# Tuning a nanobody against MutS

The surface this nanobody covers is one face of a helix, where charged side chains flank a hydrophobic patch, together with a neighbouring strand and loop. It belongs to the DNA mismatch repair protein MutS from an Erysipelotrichaceae bacterium, and the sequence used here may be a single domain. Every structure and binding outcome below is computed rather than measured.

Target sequence: MIETIDLHQLTRKEAEFVLNFRINAMPSSVREIVVIHGYHNGIKLRGYVRNVYAHPRVIQKIASTNPGETIFQLKK

Starting nanobody: QVQLVESGGGLVQSGDSLRLSCTASGRTLSWPLMGWYRQAPGKRRELVADILRNGSTNYADSVKGRFTISRDNTKDTVYLQMNSLKPEDTAVYYCNALSSDDLAAYWGKGTQVTVSS

Numbering is sequential along each chain, without an antibody scheme. The target residues discussed are numbered 25 or lower, and the binder's 30 or higher.

At the start, the binder's Leu33, Leu98 and Leu103 cover target Phe17 and Phe21. Binder Asp50 and Arg53 form salt bridges with target Arg22 and Glu14, respectively. Each candidate is built from the best design so far, the parent, and compared with it.

## Candidate 1

The predicted consequence of mutating Leu52 to Thr, in CDR2, is much weaker binding. Leucine rests against target Val18 and Arg22, whereas the shorter threonine only grazes Asp6. Binder Leu33 also loses Phe21, and Arg53 loses Gln9 and Leu10, so the cost may come from this wider rearrangement. The starting design remains the parent.

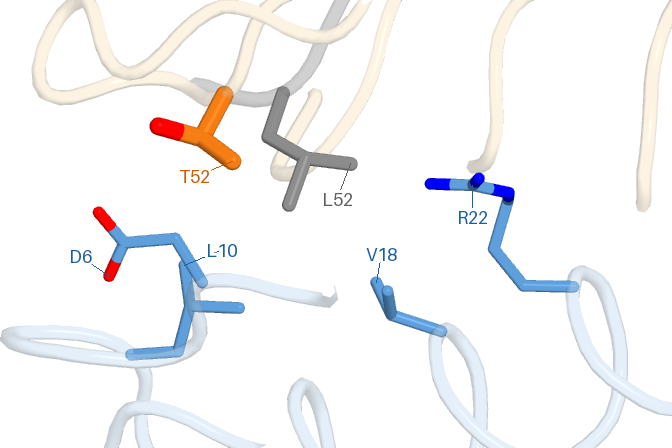
Leu52 to Thr, with the old side chain gray, the new one orange, and target Asp6, Leu10, Val18 and Arg22 blue. These views use one predicted model apiece and draw its polar contacts as dashes; the discussion ignores those that don't recur across predictions.

## Candidate 2

The combination of Pro32 to Ile, Asn58 to Ser and Leu103 to Phe is worth a look, because it improves predicted binding. In CDR1, proline meets only target Glu14, while isoleucine also reaches Leu10, Phe17 and Val18. In CDR3, phenylalanine keeps Phe17 and adds Lys13 and Glu14. Ser58, in CDR2, largely withdraws from Arg22.

Broader nonpolar coverage plausibly outweighs the hydrogen bonds lost by binder Ser30 and Arg53, though no single mutation can take the credit. All three carry forward.

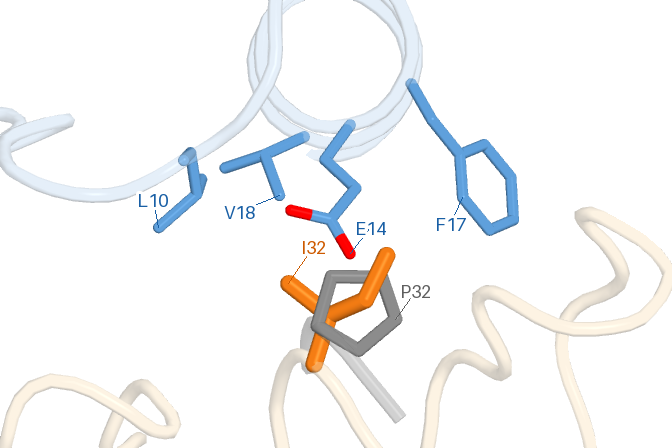
Pro32 to Ile beside target Leu10, Glu14, Phe17 and Val18.

## Candidate 3

With Asp50 to Gln, Leu98 to Val and Ser99 to Leu, the modelled interface becomes much weaker. Neutral glutamine gives up the CDR2 salt bridge to target Arg22. In CDR3, valine keeps Phe17 but no longer reaches Phe21, and Leu99 finds no stable partner. Either the lost charge pair or the reduced packing could be responsible.

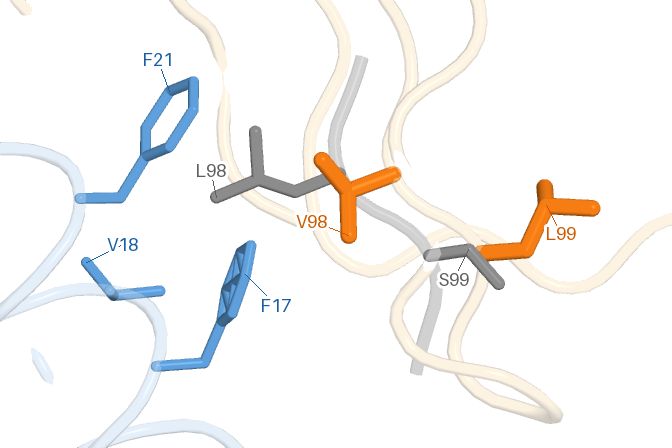
Leu98 to Val and Ser99 to Leu, with target Phe17, Val18 and Phe21.

## Candidate 4

If Leu98 to Met and Phe103 to Tyr are made, the nanobody is expected to bind far worse. Methionine still lies against target Phe17 and Phe21, and tyrosine against Lys13, Glu14 and Phe17. With both CDR3 positions keeping their partners, the contacts do not explain the drop.

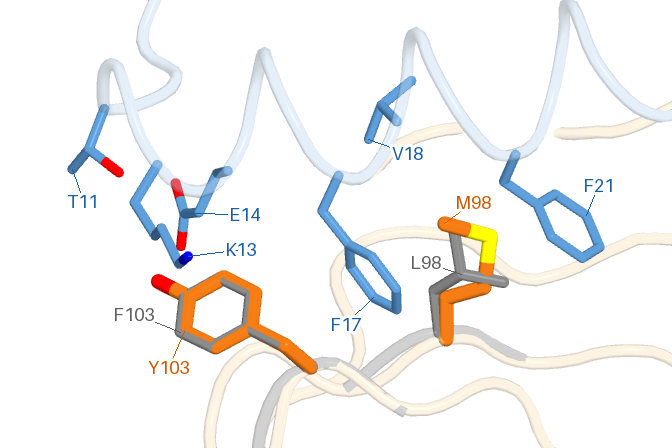
Leu98 to Met and Phe103 to Tyr near target Lys13, Glu14, Phe17 and Phe21.

## Candidate 5

Together, Leu52 to Ser, Ser56 to Met and Phe103 to Ile result in much weaker predicted binding. Ser52 loses target Val18, Ile103 loses Glu14, and Met56 simply keeps the contact with Asp6. Binder Asn54 also drops its hydrogen bond to the Asp6 backbone. Thinner contact in both CDR2 and CDR3 may be the cause.

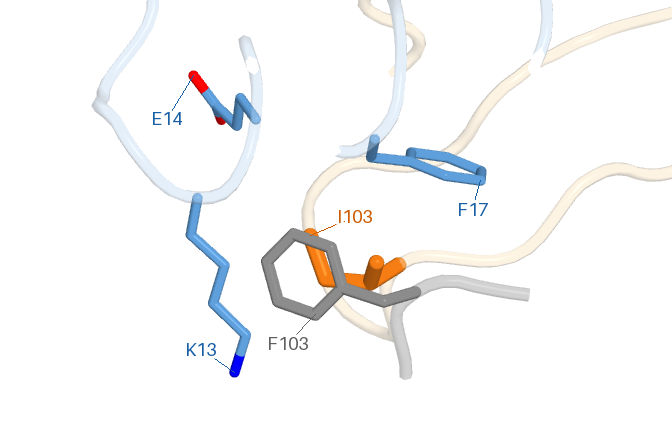
Phe103 to Ile beside target Lys13, Glu14 and Phe17.

## Candidate 6

Leu52 to Thr merits a look on the current parent, because it leaves predicted binding about the same. Threonine again gives up target Val18 and only brushes Asp6. Binder Asn54 loses its bonds to the target backbone, while Ser56 gains a hydrogen bond to Asp6.

The contrast with candidate 1 suggests that this mutation's cost depends on the rest of the interface. The parent keeps leucine.

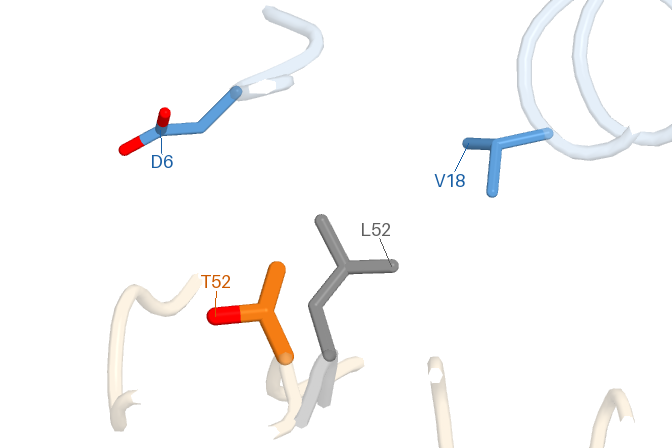
Leu52 to Thr with target Asp6 and Val18.

## Candidate 7

Under Leu52 to Arg, the computed interface becomes neither clearly stronger nor weaker. Arginine trades packing against target Val18 for a salt bridge with Asp6. Meanwhile, binder Ile32 loses Leu10, and Asn54 loses its bonds to the backbone of Asp6 and His8. Gains and losses seem to cancel, and the mutation is not kept.

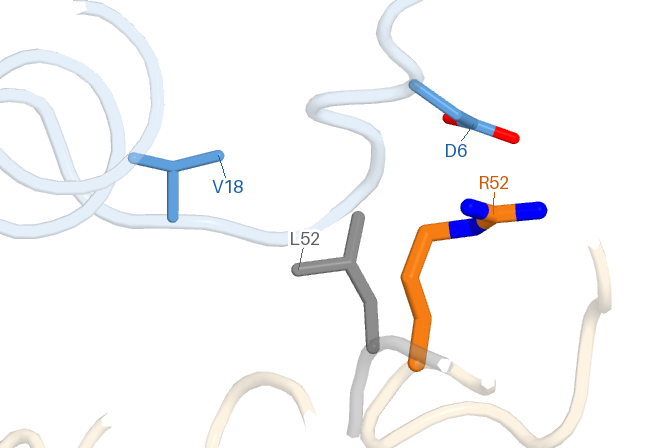
Leu52 to Arg with target Asp6 and Val18.

## Candidate 8

Change Asp50 to Tyr and Ser58 to Gln, and the nanobody is predicted to bind worse. Tyrosine replaces the salt bridge to target Arg22 with glancing contacts, and binder Leu52 loses Val18. Gln58 settles against Thr4, which serine only skims, but this apparently falls short of compensating.

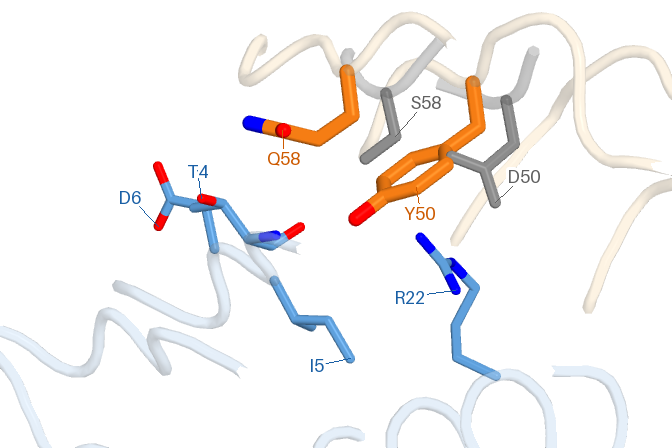
Asp50 to Tyr and Ser58 to Gln near target Thr4, Ile5, Asp6 and Arg22.

## Candidate 9

The computed consequence of Asn54 to Gly is weaker binding. This CDR2 asparagine hydrogen-bonds to the backbone of target Asp6 and His8, and to the His8 side chain. Glycine has no amide side chain to do that and merely skirts Gln9. As a lone mutation, it suggests that Asn54 helps secure the target's loop.

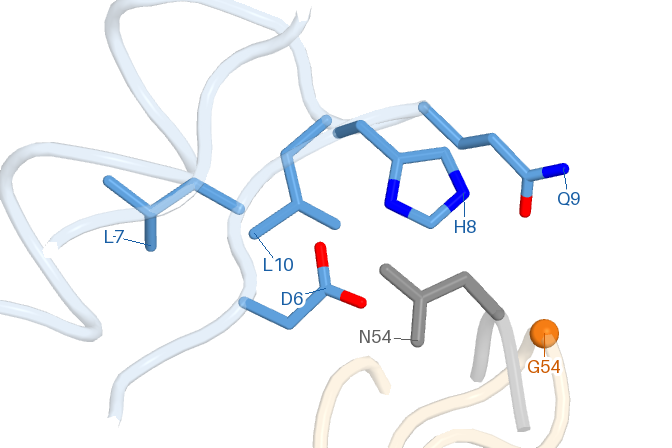
Asn54 to Gly alongside target Asp6 through Leu10.

## Candidate 10

Asn96 to Val deserves a look, because it improves modelled binding. Both side chains, at the base of CDR3, touch target Phe21, but nonpolar valine is probably a better neighbour for that ring than a polar amide. Elsewhere, binder Leu52 regains Arg22, and Lys64 forms a salt bridge with target Glu3. This candidate becomes the parent.

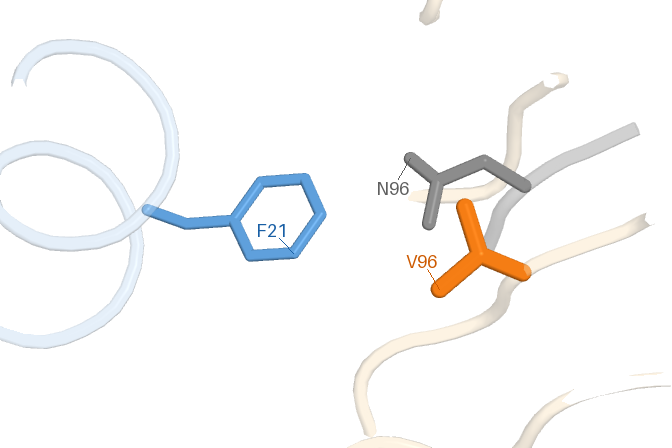
Asn96 to Val beside target Phe21.

## Candidate 11

With Ile32 to Pro and Leu52 to Thr, the interface is predicted to weaken. Proline keeps target Glu14 but gives up Leu10 and Val18, while threonine only grazes Val18 and Arg22. Both mutations pull away from Val18, which hints that Ile32 may cushion the loss of leucine in candidate 6.

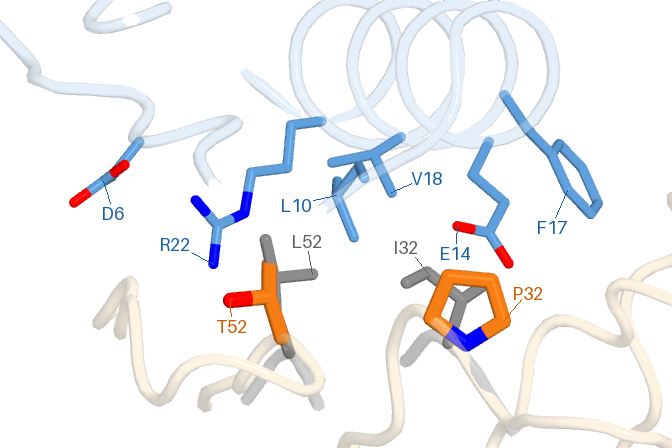
Ile32 to Pro and Leu52 to Thr near target Leu10, Glu14, Val18 and Arg22.

## Candidate 12

If Leu33 to Met and Asp50 to Phe are made, the nanobody is expected to bind worse. Both new side chains lie against target Phe21 and Arg22, but the salt bridge to Arg22 disappears, and binder Leu52 loses Val18 and Arg22. Added nonpolar contact here seems a poor exchange for the charge pair.

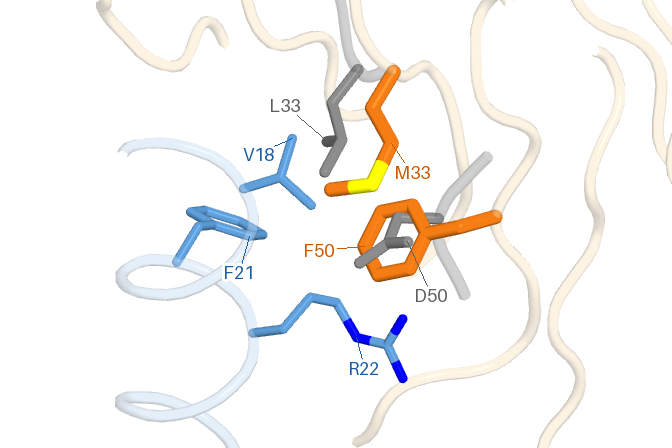
Leu33 to Met and Asp50 to Phe with target Val18, Phe21 and Arg22.

## Candidate 13

Mutating Ser58 to Gly results in weaker predicted binding. In this parent, serine leans on target Arg22, whereas glycine makes no lasting contact. Binder Leu52 also loses Arg22, and the Lys64 salt bridge to target Glu3 goes. Glycine's flexibility may loosen this part of CDR2.

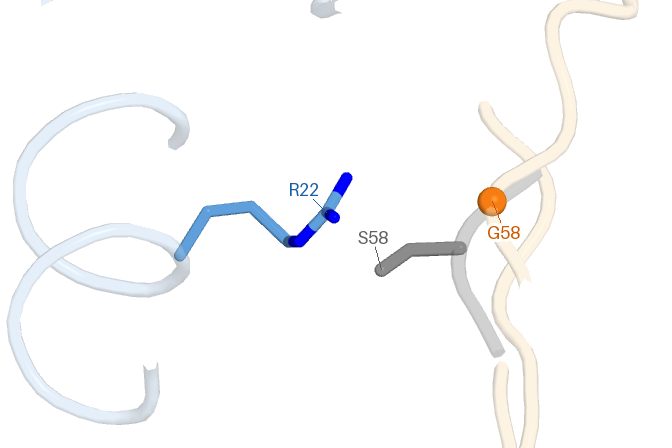
Ser58 to Gly near target Arg22.

## Candidate 14

The trio of Ile32 to Tyr, Asn54 to Gln and Thr57 to Gln is worth a look, because it sharply impairs predicted binding. In the parent, Ile32 fits against target Leu10, Glu14 and Val18, Asn54 bonds to Asp6 and His8, and Thr57 brushes Arg22. The larger replacements might disrupt that fit, but the binder's placement is too uncertain to describe new contacts.

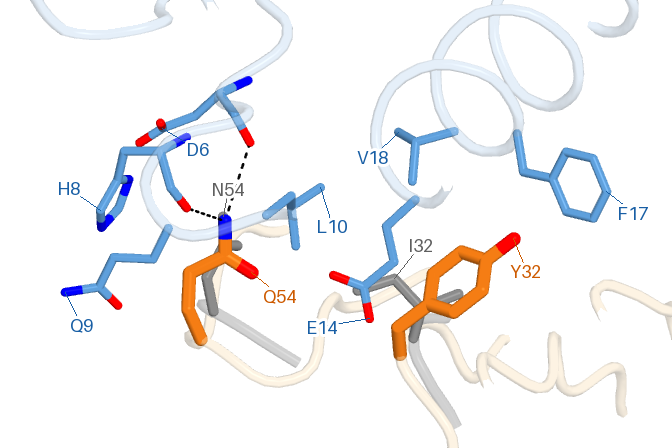
Ile32 to Tyr and Asn54 to Gln with target Asp6, His8, Leu10, Glu14 and Val18.

## Candidate 15

Under Asp50 to Gly and Thr57 to Gly, the modelled interface becomes weaker. Neither glycine holds on to the target, so the salt bridge to Arg22 is lost along with threonine's faint contact. Binder Ser58 picks up a hydrogen bond to Arg22, probably an incomplete substitute for a negative charge.

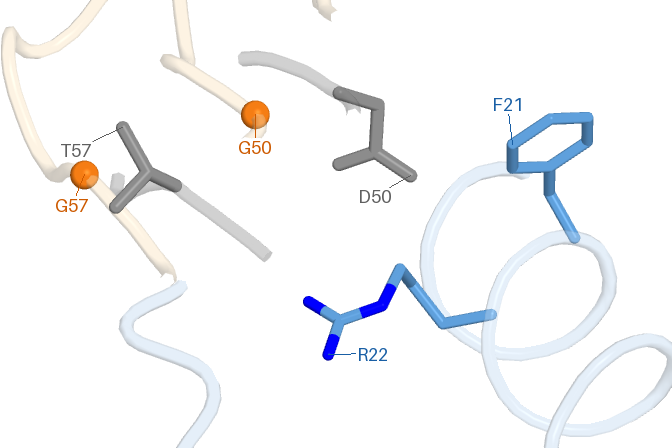
Asp50 to Gly and Thr57 to Gly near target Phe21 and Arg22.

## Candidate 16

Change Thr57 to Leu and Leu98 to Pro, and the nanobody is predicted to bind far worse. Position 57 still skims target Arg22, and position 98 still meets Phe17 and Phe21. Binder Asn54 loses a hydrogen bond to His8, but the contacts explain little of so large a fall. Proline may strain the CDR3 backbone.

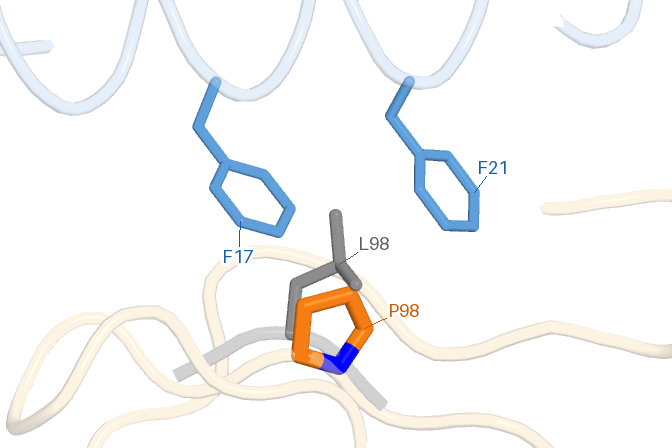
Leu98 to Pro beside target Phe17 and Phe21.

## Candidate 17

The expected consequence of Ser56 to Tyr and Phe103 to Trp is weaker binding. Tyr56 trades serine's hydrogen bonds to target Arg22 for a bond to the Thr4 backbone and packing against Thr4 and Asp6. Tryptophan keeps phenylalanine's partners. Binder Ile32, Leu52 and Asn54 all shed contacts, so the extra bulk may disturb the surrounding fit.

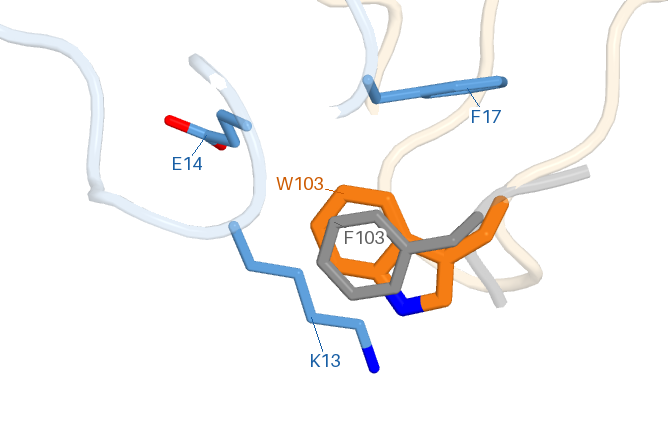
Phe103 to Trp beside target Lys13, Glu14 and Phe17.

## Candidate 18

Combining Ile51 to Val, Leu52 to Glu and Val96 to Ser merits a look, because it greatly impairs computed binding. Glu52 abandons target Val18 and Arg22 and puts a negative charge near Asp6, where repulsion is likely. Ser96 hardly reaches Phe21, and Val51 loses a marginal contact with Arg22. Their shares of the damage cannot be separated.

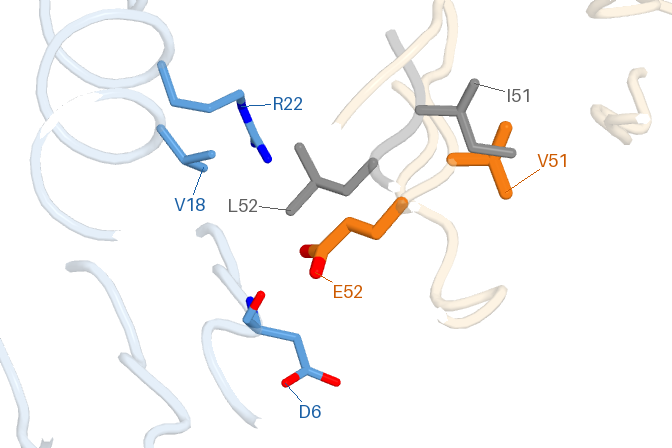
Ile51 to Val and Leu52 to Glu with target Asp6, Val18 and Arg22.

## Candidate 19

If Leu33 to Tyr and Phe103 to Tyr are made, the nanobody is predicted to bind better. In CDR1, leucine touches only target Phe21, while tyrosine spans Val18, Phe21 and Arg22. Tyr103 keeps Lys13, Glu14 and Phe17, and binder Ala105 gains Phe21, although Ile32 loses Leu10 and Leu52 loses Arg22.

The wider reach of Tyr33 is a plausible cause, but it is not tested alone. Tyr103 also appears in candidate 4, so that drop may reflect Met98 or the different parent. Both tyrosines carry forward.

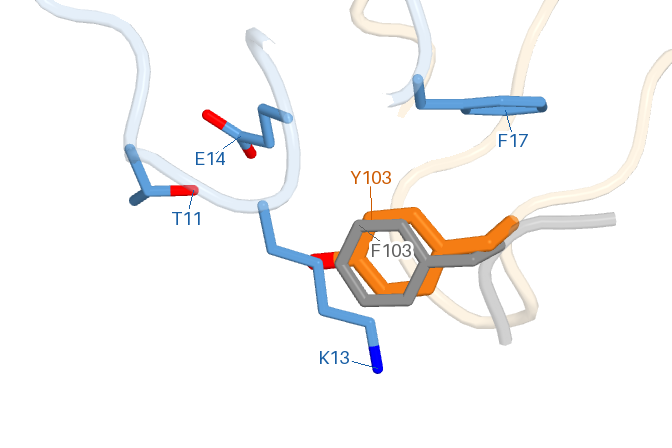
Phe103 to Tyr beside target Thr11, Lys13, Glu14 and Phe17.

## What this target wants from a binder

Candidate 19 is the best design overall, with far better predicted binding than the start. It carries Pro32 to Ile, Leu33 to Tyr, Asn58 to Ser, Asn96 to Val and Leu103 to Tyr.

Final nanobody: QVQLVESGGGLVQSGDSLRLSCTASGRTLSWIYMGWYRQAPGKRRELVADILRNGSTSYADSVKGRFTISRDNTKDTVYLQMNSLKPEDTAVYYCVALSSDDYAAYWGKGTQVTVSS

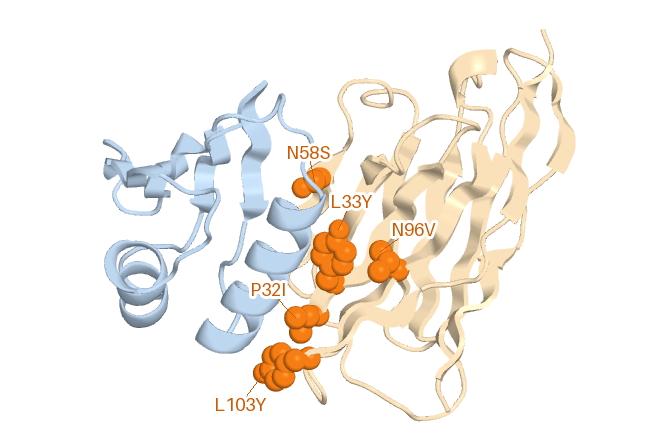
The final complex, with the target pale blue, the binder pale orange, and side chains that differ from the start as orange spheres.

The predictions favor broad hydrophobic and aromatic coverage of the target helix. Binder Ile32, Tyr33, Val96 and Leu98 together cover target Phe17, Val18 and Phe21, with Ala105 and framework residues Tyr37 and Trp107 also surrounding Phe21. At binder position 103, the improved designs place Phe or Tyr across Lys13, Glu14 and Phe17.

Around that patch, they favor matched polar partners: binder Asp50 for target Arg22, Arg53 and Ser100 for Glu14, and Asn54 for the backbone of Asp6 and His8. Leucine is the safest choice at position 52, although one parent tolerates Thr or Arg.

The predictions argue against glycine at binder positions 54 and 58. Evidence from combined mutations also discourages replacing Asp50 or Leu98, enlarging Ser56, or putting a negative charge beside target Asp6.